# Editing a nanobody against a Halobacteriales nuclease family protein

A phenylalanine on one of the target's strands offers a flat, nonpolar surface, and the starting nanobody gathered its binding loops around it. The target is a bifunctional nuclease family protein from Halobacteriales, possibly a single domain of it. Every structure and binding effect described here was computed, not measured.

Target sequence: MDVTIDAVRVAVTDEGPQPIVVLAPDDDEDVLPIFIRLEEGVSIARGMEAEDIGRPLTHDLLLDVMEELGGRVERVVVSELSNHTYIAELHVQTPRGETVIDARPSDSLALAARTGANVEVAEEVFEDGRQSRAQFDDLQDIRDVAEIGP

Starting nanobody: QVQLVESGGGLVQAGGSLKVSCAASGRTSDIFDMAWFRQAPGKEREFVSGIVRSWFTIYADSVKGRFTISRDNTKNTVSLQMDSLKPEDTAVYYCAAGEGQGLPGKRPDLFDYWGQGTQVTVSS

Co-folded model of the target and the binder:
């Protein structure tokens, strides 16, 4: 099923900031939340913004190298839940055809955010992890937290 | 290894309340989420409620609004406050804990550790 990166949210807890990337299908009250690390959430959020972020991130370099070799991110699929972790497929178009690379959702979404590549979630994965959108609407956006911190 | 011990089960009349608790001991620093499952006679074990760390809560539709999960990370204890109990809530309630990240687990196969269960019986 097709989804968009709706937001990267942060719950501020006594255990520290808890970043969550929120994947939203069109016309659904439910979303797929994925718990990620802070630096991963910052990279996704910077990829979603057209603003000058100053320093190139690892994901920017990765795309530069891929493009120099003739590759292009075609789409990203959050394809399975294995060992208590979501797994993504990074579909890359190359001069010799399409290839699929297993990746963390955080890395794949950081690339999708930068390229505008389509993002998908396997229907079984969405059904297993779906949560009400309302649980995330009041959380801070990571861009507000990252702008405050060093 | 992590060990989970449930307590607080018992007999209660319909419309009543009960609190079950689960204490985790051992190597608890790696626990990401804790959950309650229940199993009635002749049925498969079903998800009731879960909590990620100490804040993110999930409820099965059948218990939403009636049950409240909470977690004390300093004591590694999860509790389930059950209000407005119905006869269909009668089951053995199991505590589960998982070490995985990136997911609020709902499936039994996603949890690494399980308690022995505590009986909750709701009479009509």
């Amino acid at each position: 099923m097709d989804v968009t990166i709706d937001a990267v949210r942060v719950a501020v807890t006594d255990e520290g900031p808890q970043p969550i990337v929120v994947l939203a299908p069109d016309d659904d009250e439910d979303v797929l939340p994925i718990f990620i690390r802070l630096e991963e959430g910052v990279s996704i959020a910077r990829g979603m913004e057209a603003e000058d972020i100053g320093r190139p991130l690892t994901h920017d370099l990765l795309l530069d190298v891929m493009e120099e070799l003739g590759g292009r991110v075609e789409r990203v699929v959050v394809s399975e839940l294995s060992n208590h972790t979501y797994i993504a497929e990074l579909h890359v178009q190359t001069p010799r055809g399409e290839t699929v690379i297993d990746a963390r959702p955080s890395d794949s979404l950081a690339l999708a955010a930068r390229t505008g590549a389509n993002v998908e979630v396997a229907e079984e994965v969405f059904e297993d992890g779906r949560q009400s959108r309302a649980q995330f609407d009041d959380l801070q956006d990571i861009r507000d937290v990252a702008e405050i911190g060093p | 290894q992590v060990q989970l011990v449930e307590s607080g089960g018992g007999l209660v009349q319909a419309g009543g309340s009960l609190k079950v608790s689960c204490a985790a001991s051992g190597r608890t620093s790696d626990i990401f989420d804790m959950a309650w499952f229940r199993q009635a006679p002749g049925k498969e074990r079903e998800f009731v409620s879960g909590i990620v760390r100490s804040w993110f809560t999930i409820y099965a539709d059948s218990v939403k609004g009636r049950f409240t999960i909470s977690r004390d990370n300093t004591k590694n204890t999860v509790s389930l406050q059950m209000d407005s109990l119905k006869p269909e809530d009668t089951a053995v309630y199991y505590c589960a804990a998982g070490e995985g990240q990136g997911l609020p687990g709902k499936r039994p196969d996603l949890f690494d550790y399980w308690g022995q269960g505590t009986q909750v019986t709701v009479s009509s």

Numbering runs sequentially along each chain, without an antibody numbering scheme. That phenylalanine, target F35, met the binder's F32 in CDR1, V52, W55 and F56 in CDR2, and P104 in CDR3. CDR3 also reached target L81, H84, Y86 and D128. Each variant was compared with the current lead, initially the starting nanobody.

## I58→R and F111→W

I58 in CDR2 rested against target Q131, while F111 in CDR3 grazed target H84. The calculation strongly disfavored the variant. No reliable pose emerged, leaving it unclear whether the new charge or the larger ring was responsible.

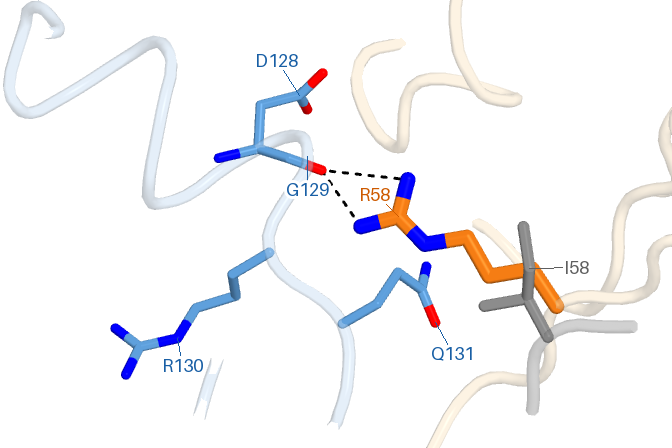
I58→R near target D128, R130 and Q131, with the old side chain gray, the new one orange and target residues blue. These views use one predicted model apiece and draw its polar contacts as dashes; the description keeps to bonds found in a majority of the models.

## R53→K and L110→Q

R53 in CDR2 brushed target E15 and Q18. L110 in CDR3 lay against target L81, its backbone hydrogen-bonded to target H84. This pair came out behind in the prediction. K53 remained peripheral, while Q110 exchanged the leucine's contacts for a hydrogen bond to target Y86. Binder D109 picked up target H84 as D112 released it, an exchange that may not have repaid the lost packing.

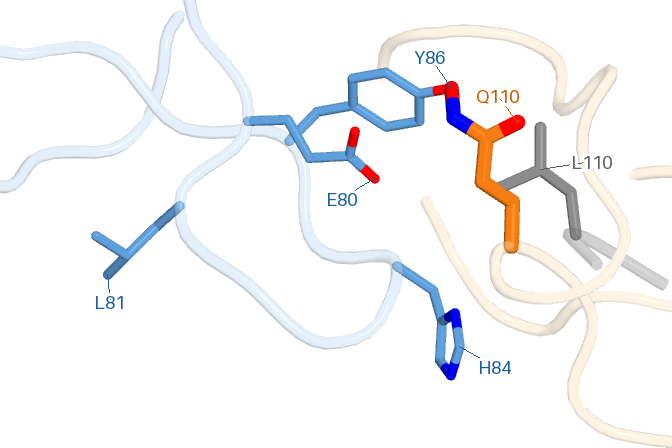
L110→Q beside target E80, L81, H84 and Y86.

## D33→E and G105→A

Neither D33 in CDR1 nor G105 in CDR3 touched the target consistently. The calculation favored the variant, which became the current lead. E33 still made no steady contact and A105 only skimmed target D128, but their neighbors adjusted: P104 met target P33, the K106 backbone bonded to target D128, and R107 moved its salt bridge from target D128 to E80. Although other contacts were lost, the gain may have come indirectly, perhaps through alanine restricting the loop.

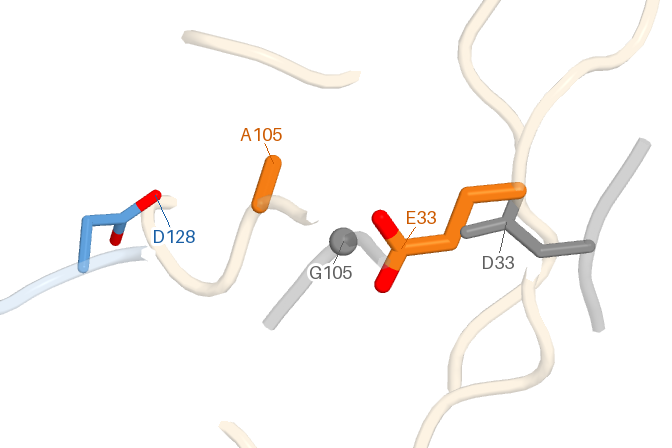
G105→A and D33→E, shown with target D128.

## Q101→E and L110→E

In CDR3, Q101 leaned on target T85, and L110 now lay against target H84 and Y86. The prediction put this variant behind. E101 made only glancing contacts. E110 hydrogen-bonded to target Y86 but sat close to target E80, where repulsion between carboxylates probably contributed to the setback.

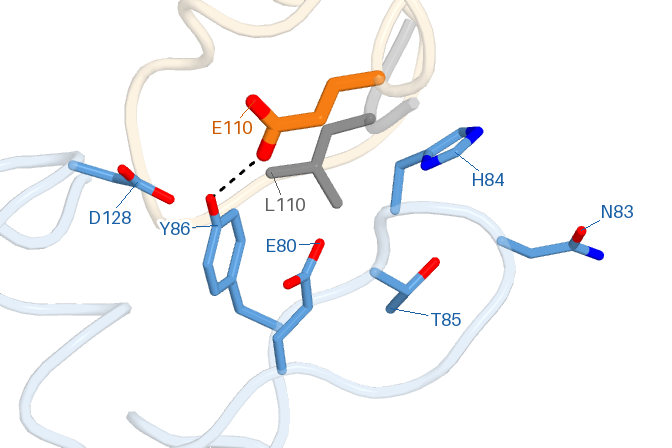
L110→E among target E80, H84, Y86 and D128.

## W55→V and A105→D

W55 spread across target A11, T13, Q18, I20 and F35, while A105 skimmed target D128. The variant fell far behind in the prediction, without a dependable pose. Valine cannot cover the area of an indole ring, and aspartate would bring negative charge toward target D128. Either could have been costly.

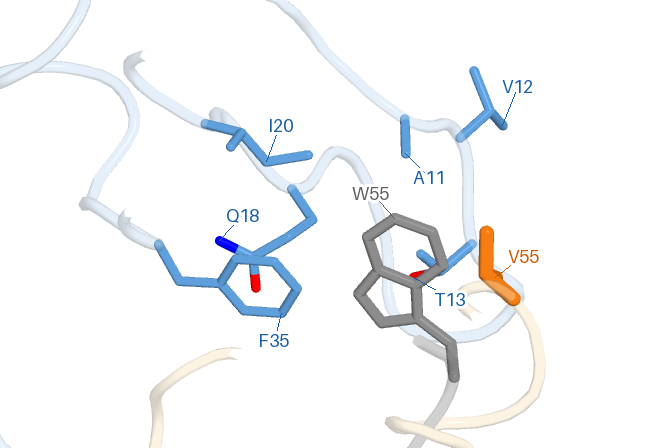
W55→V with target A11, T13, Q18, I20 and F35.

## A105→I and R107→Y

A105 sat at the edge of target D128. R107 contacted that aspartate and formed a salt bridge with target E80. The calculation heavily disfavored these edits and could not place the binder with confidence. Removing a positive charge from an acidic patch is a plausible cause, as is crowding by the branched isoleucine.

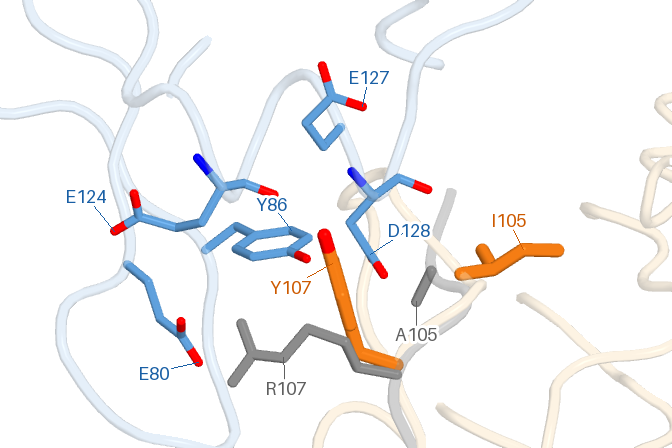
R107→Y and A105→I laid onto the earlier design's pose, near target E80, Y86 and D128.

## L103→E and L110→F

CDR3's L103 nestled against target L32, I34 and Y86, and L110 against target H84 and Y86. The pair was disfavored by the calculation. In a shifted pose, E103 bonded to target H84 and the backbone of target F35, while F110 met target L81. However, binder F32, V52 and G102 all lost their hold on target F35, which may have outweighed the new bonds.

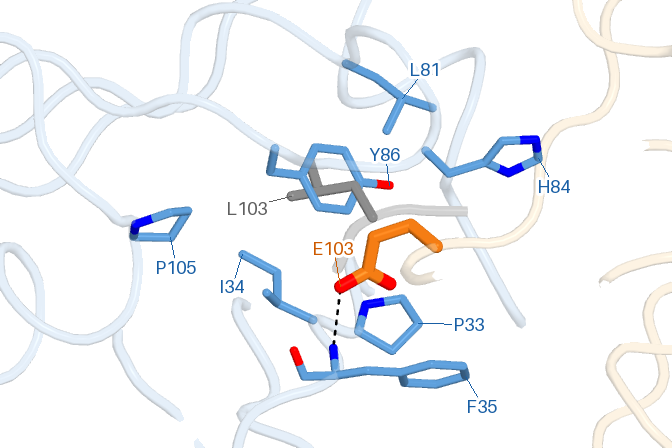
L103→E with target I34, F35, L81, H84 and Y86.

## F32→Y and L103→Y

F32 lay on target F35, and L103 occupied the nonpolar patch at target L32, I34 and Y86. This variant came out behind in the prediction. The pose moved, with Y103 reaching target L81 and hydrogen-bonding to target D128, while Y32 had no lasting contact. Losing the ring pairing with target F35 may have mattered, though either tyrosine could have driven the shift.

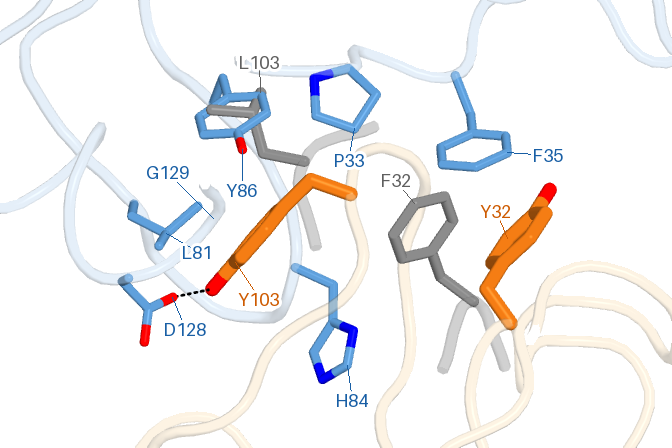
L103→Y and F32→Y with target F35, L81, Y86 and D128.

## L103→G and L110→Q

L103 touched target L32, I34 and Y86, while L110 touched target H84 and Y86. The variant came out ahead in the prediction and became the current lead. The binder resettled around target H84: the backbones of G103 and Q110 hydrogen-bonded to it, F32 leaned on it, and E33 did both. Glycine probably let the loop approach more closely, compensating for lost nonpolar contacts. L110→Q had earlier belonged to a disfavored pair, so its value may depend on its neighbors.

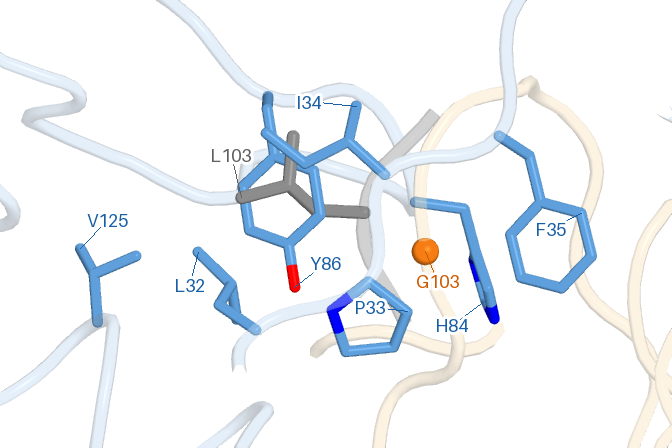
L103→G beside target L32, I34, H84 and Y86.

## I58→L and G102→A

I58 now only grazed target Q131, while CDR3's G102 made backbone hydrogen bonds with target F35 and H84. Modest as they looked, the edits were strongly disfavored by the calculation. L58 remained marginal. A102 kept the bond to target F35 and met target Y86, but it lost target H84, as did binder F32 and E33. Even a methyl group may distort this closely fitted loop.

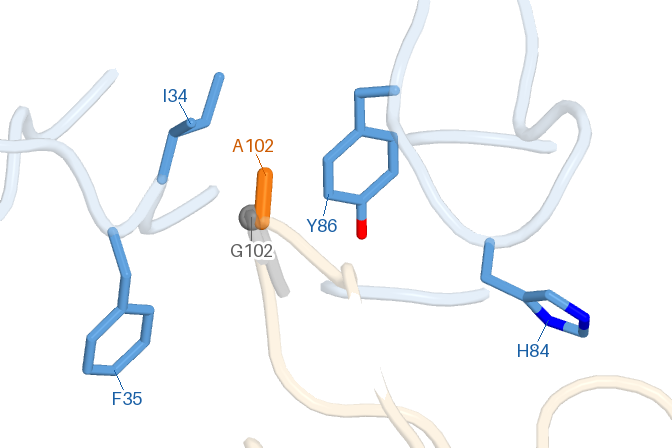
G102→A with target I34, F35, H84 and Y86.

## G103→L and Q110→E

G103 and Q110 both held target H84 through their backbones. The prediction placed the variant far behind. L103 regained its old nonpolar contacts, but both backbone bonds disappeared, along with binder E33's bond to target H84. E110 lay near target E80 and D128, again suggesting repulsion, although the returning leucine may share the blame.

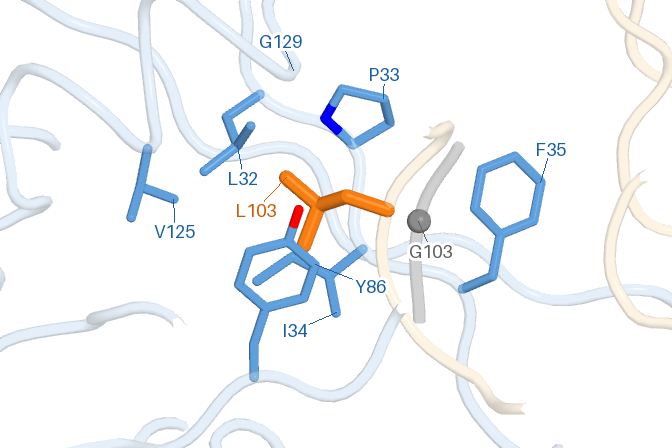
G103→L near target L32, I34 and Y86.

## F111→D and D112→G

F111 now pressed against target H84, and its CDR3 neighbor D112 brushed target N83. The calculation disfavored this pair by a wide margin. G112 stayed peripheral, D111 made no steady contact, and binder F32, G102 and A105 lost their contacts with target H84. New bonds from Q101 apparently could not replace an enclosure that the aromatic ring had probably supported.

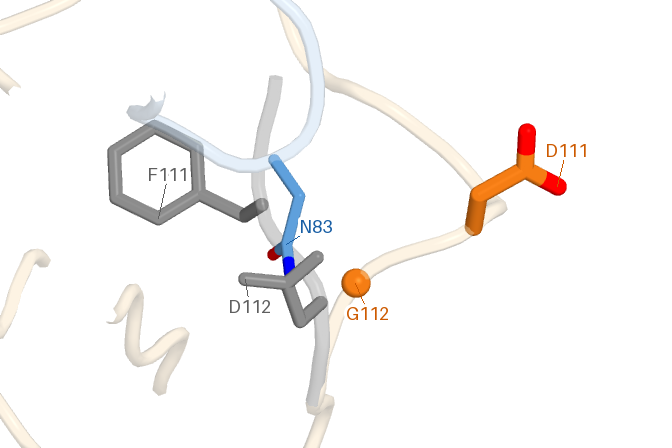
F111→D and D112→G near target N83, with the old binder laid onto the new pose.

## R107→D and F111→K

R107 formed a salt bridge with target D128, and F111 flanked target H84. This variant trailed far behind in the prediction and yielded no trustworthy pose. The edits reversed a complementary charge and removed an aromatic partner for the histidine, two plausible costs that could not be separated.

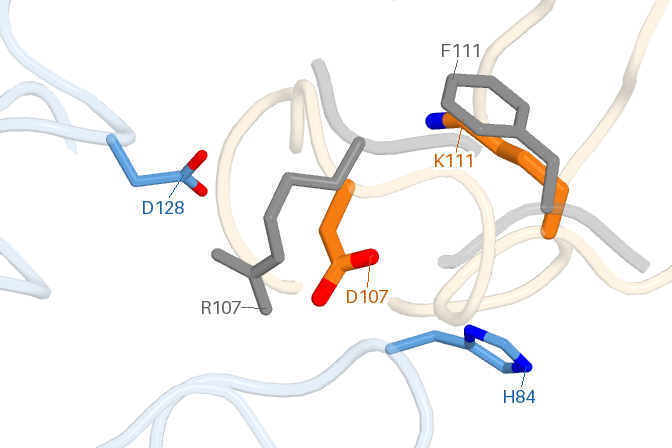
R107→D and F111→K with target H84 and D128.

## Q101→S and F111→Y

Q101 loosely touched target F35, I36, R37, H84 and T85, while F111 rested on target H84. Favored by the calculation, this variant became the current lead. S101 formed a backbone hydrogen bond with target H84, and Y111 preserved the ring contact. P104 returned to target F35, and Q110 settled against target L81 and S82. The smaller serine may have let the loop seat better, though tyrosine could also have contributed.

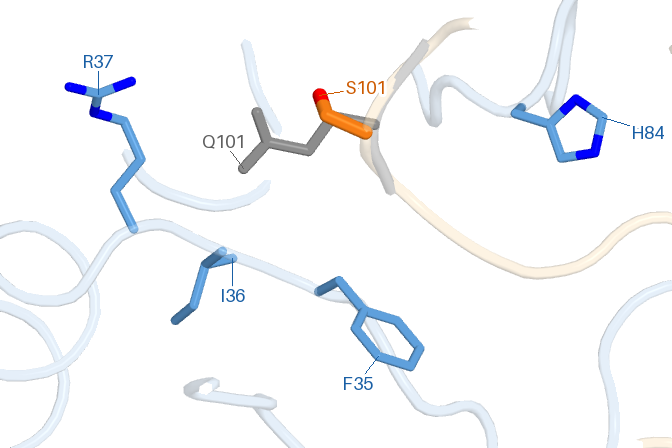
Q101→S beside target F35, I36, R37 and H84.

## T57→P and K106→P

T57 in CDR2 lightly touched target Q135, as K106 in CDR3 did target D128. The prediction left the double proline variant far behind. P57 gained a backbone bond to target Q135 and P106 leaned on target D128, but P104 left target F35 and Q110 left target L81 and S82. Proline's constrained backbone may have pulled CDR3 out of register.

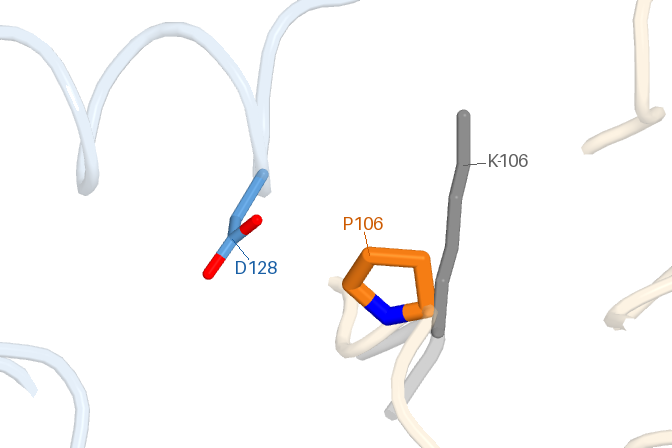
K106→P next to target D128.

## F56→W and G98→N

CDR2's F56 fitted between target F35, Q131, Q135 and F136, while G98 in CDR3 grazed target H84. These edits were sharply disfavored by the calculation, and the pose was uncertain. Both added bulk, so crowding at either site is possible, but no contacts were available to confirm it.

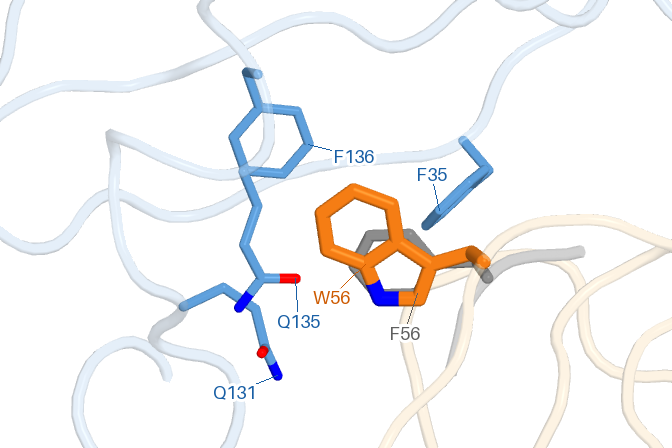
F56→W among target F35, Q131, Q135 and F136.

## T57→P and I58→T

T57 and I58 sat at the rim, skimming target Q135 and Q131 respectively. The variant came out about level in the prediction, and the current lead was kept. Both new residues remained peripheral, while gains and losses elsewhere apparently balanced. Tolerance of P57 here suggests that K106→P was the more damaging of the earlier prolines.

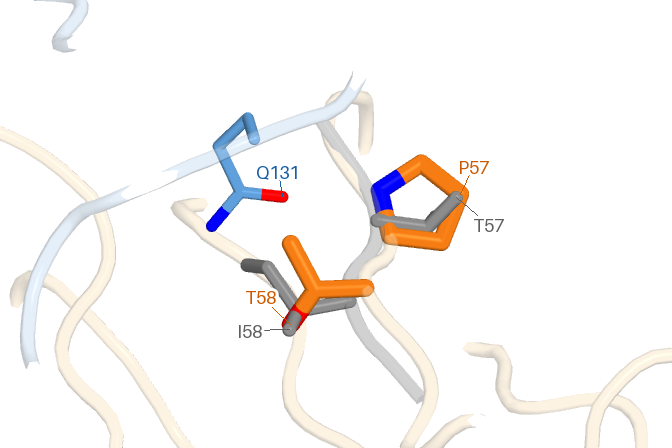
T57→P and I58→T near target Q131.

## F32→L and S101→Y

F32 bridged target F35 and H84, and S101 bonded to the backbone of target H84. The calculation strongly disfavored the variant. L32 retained only the histidine contact. Y101 reached target I36 and R37 and hydrogen-bonded to target E40, but binder E99 and Q110 each lost a bond to target H84. The added reach probably did not repay the disturbance at the center.

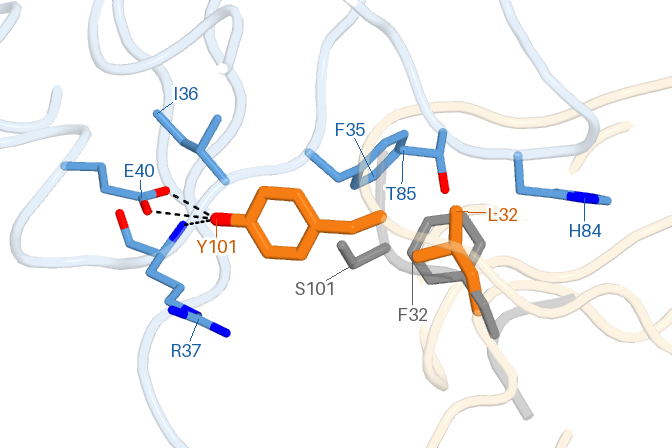
S101→Y and F32→L with target F35, I36, R37, E40 and H84.

## The resulting design

The best design carried D33→E, G105→A, L103→G, L110→Q, Q101→S and F111→Y. It came out far ahead of the starting nanobody in the prediction, with a confidently modelled interface.

Final nanobody: QVQLVESGGGLVQAGGSLKVSCAASGRTSDIFEMAWFRQAPGKEREFVSGIVRSWFTIYADSVKGRFTISRDNTKNTVSLQMDSLKPEDTAVYYCAAGEGSGGPAKRPDQYDYWGQGTQVTVSS

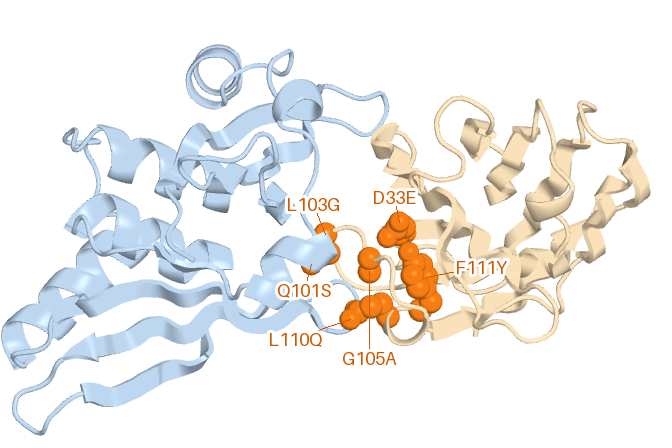
The final complex, with the target pale blue, the binder pale orange and side chains that differ from the start as orange spheres.

## What this target wants from a binder

The predictions favor a binder that covers target F35 while enclosing target H84. On the binder, aromatic F32 bridges the two, W55 covers the neighboring strands, and F56 reaches the helix at target Q135 and F136. V52 and P104 complete the nonpolar cover.

Around target H84, the predictions favor small residues that let the backbone do the bonding: serine at binder position 101, glycine at 102 and 103, and alanine nearby at 105. E33 and a phenylalanine or tyrosine at 111 flank the histidine. Neutral Q110 suits this arrangement by bonding to the target's backbone, and positive R107 complements target D128.

The calculation disfavored variants with acidic residues at binder positions 105, 107 or 110, near target E80 and D128. It also disfavored those that added bulk at 101 to 103, placed proline at 106, or replaced F32, W55 or F56. Because every edit was tested with a partner, these preferences remain inferences about combinations.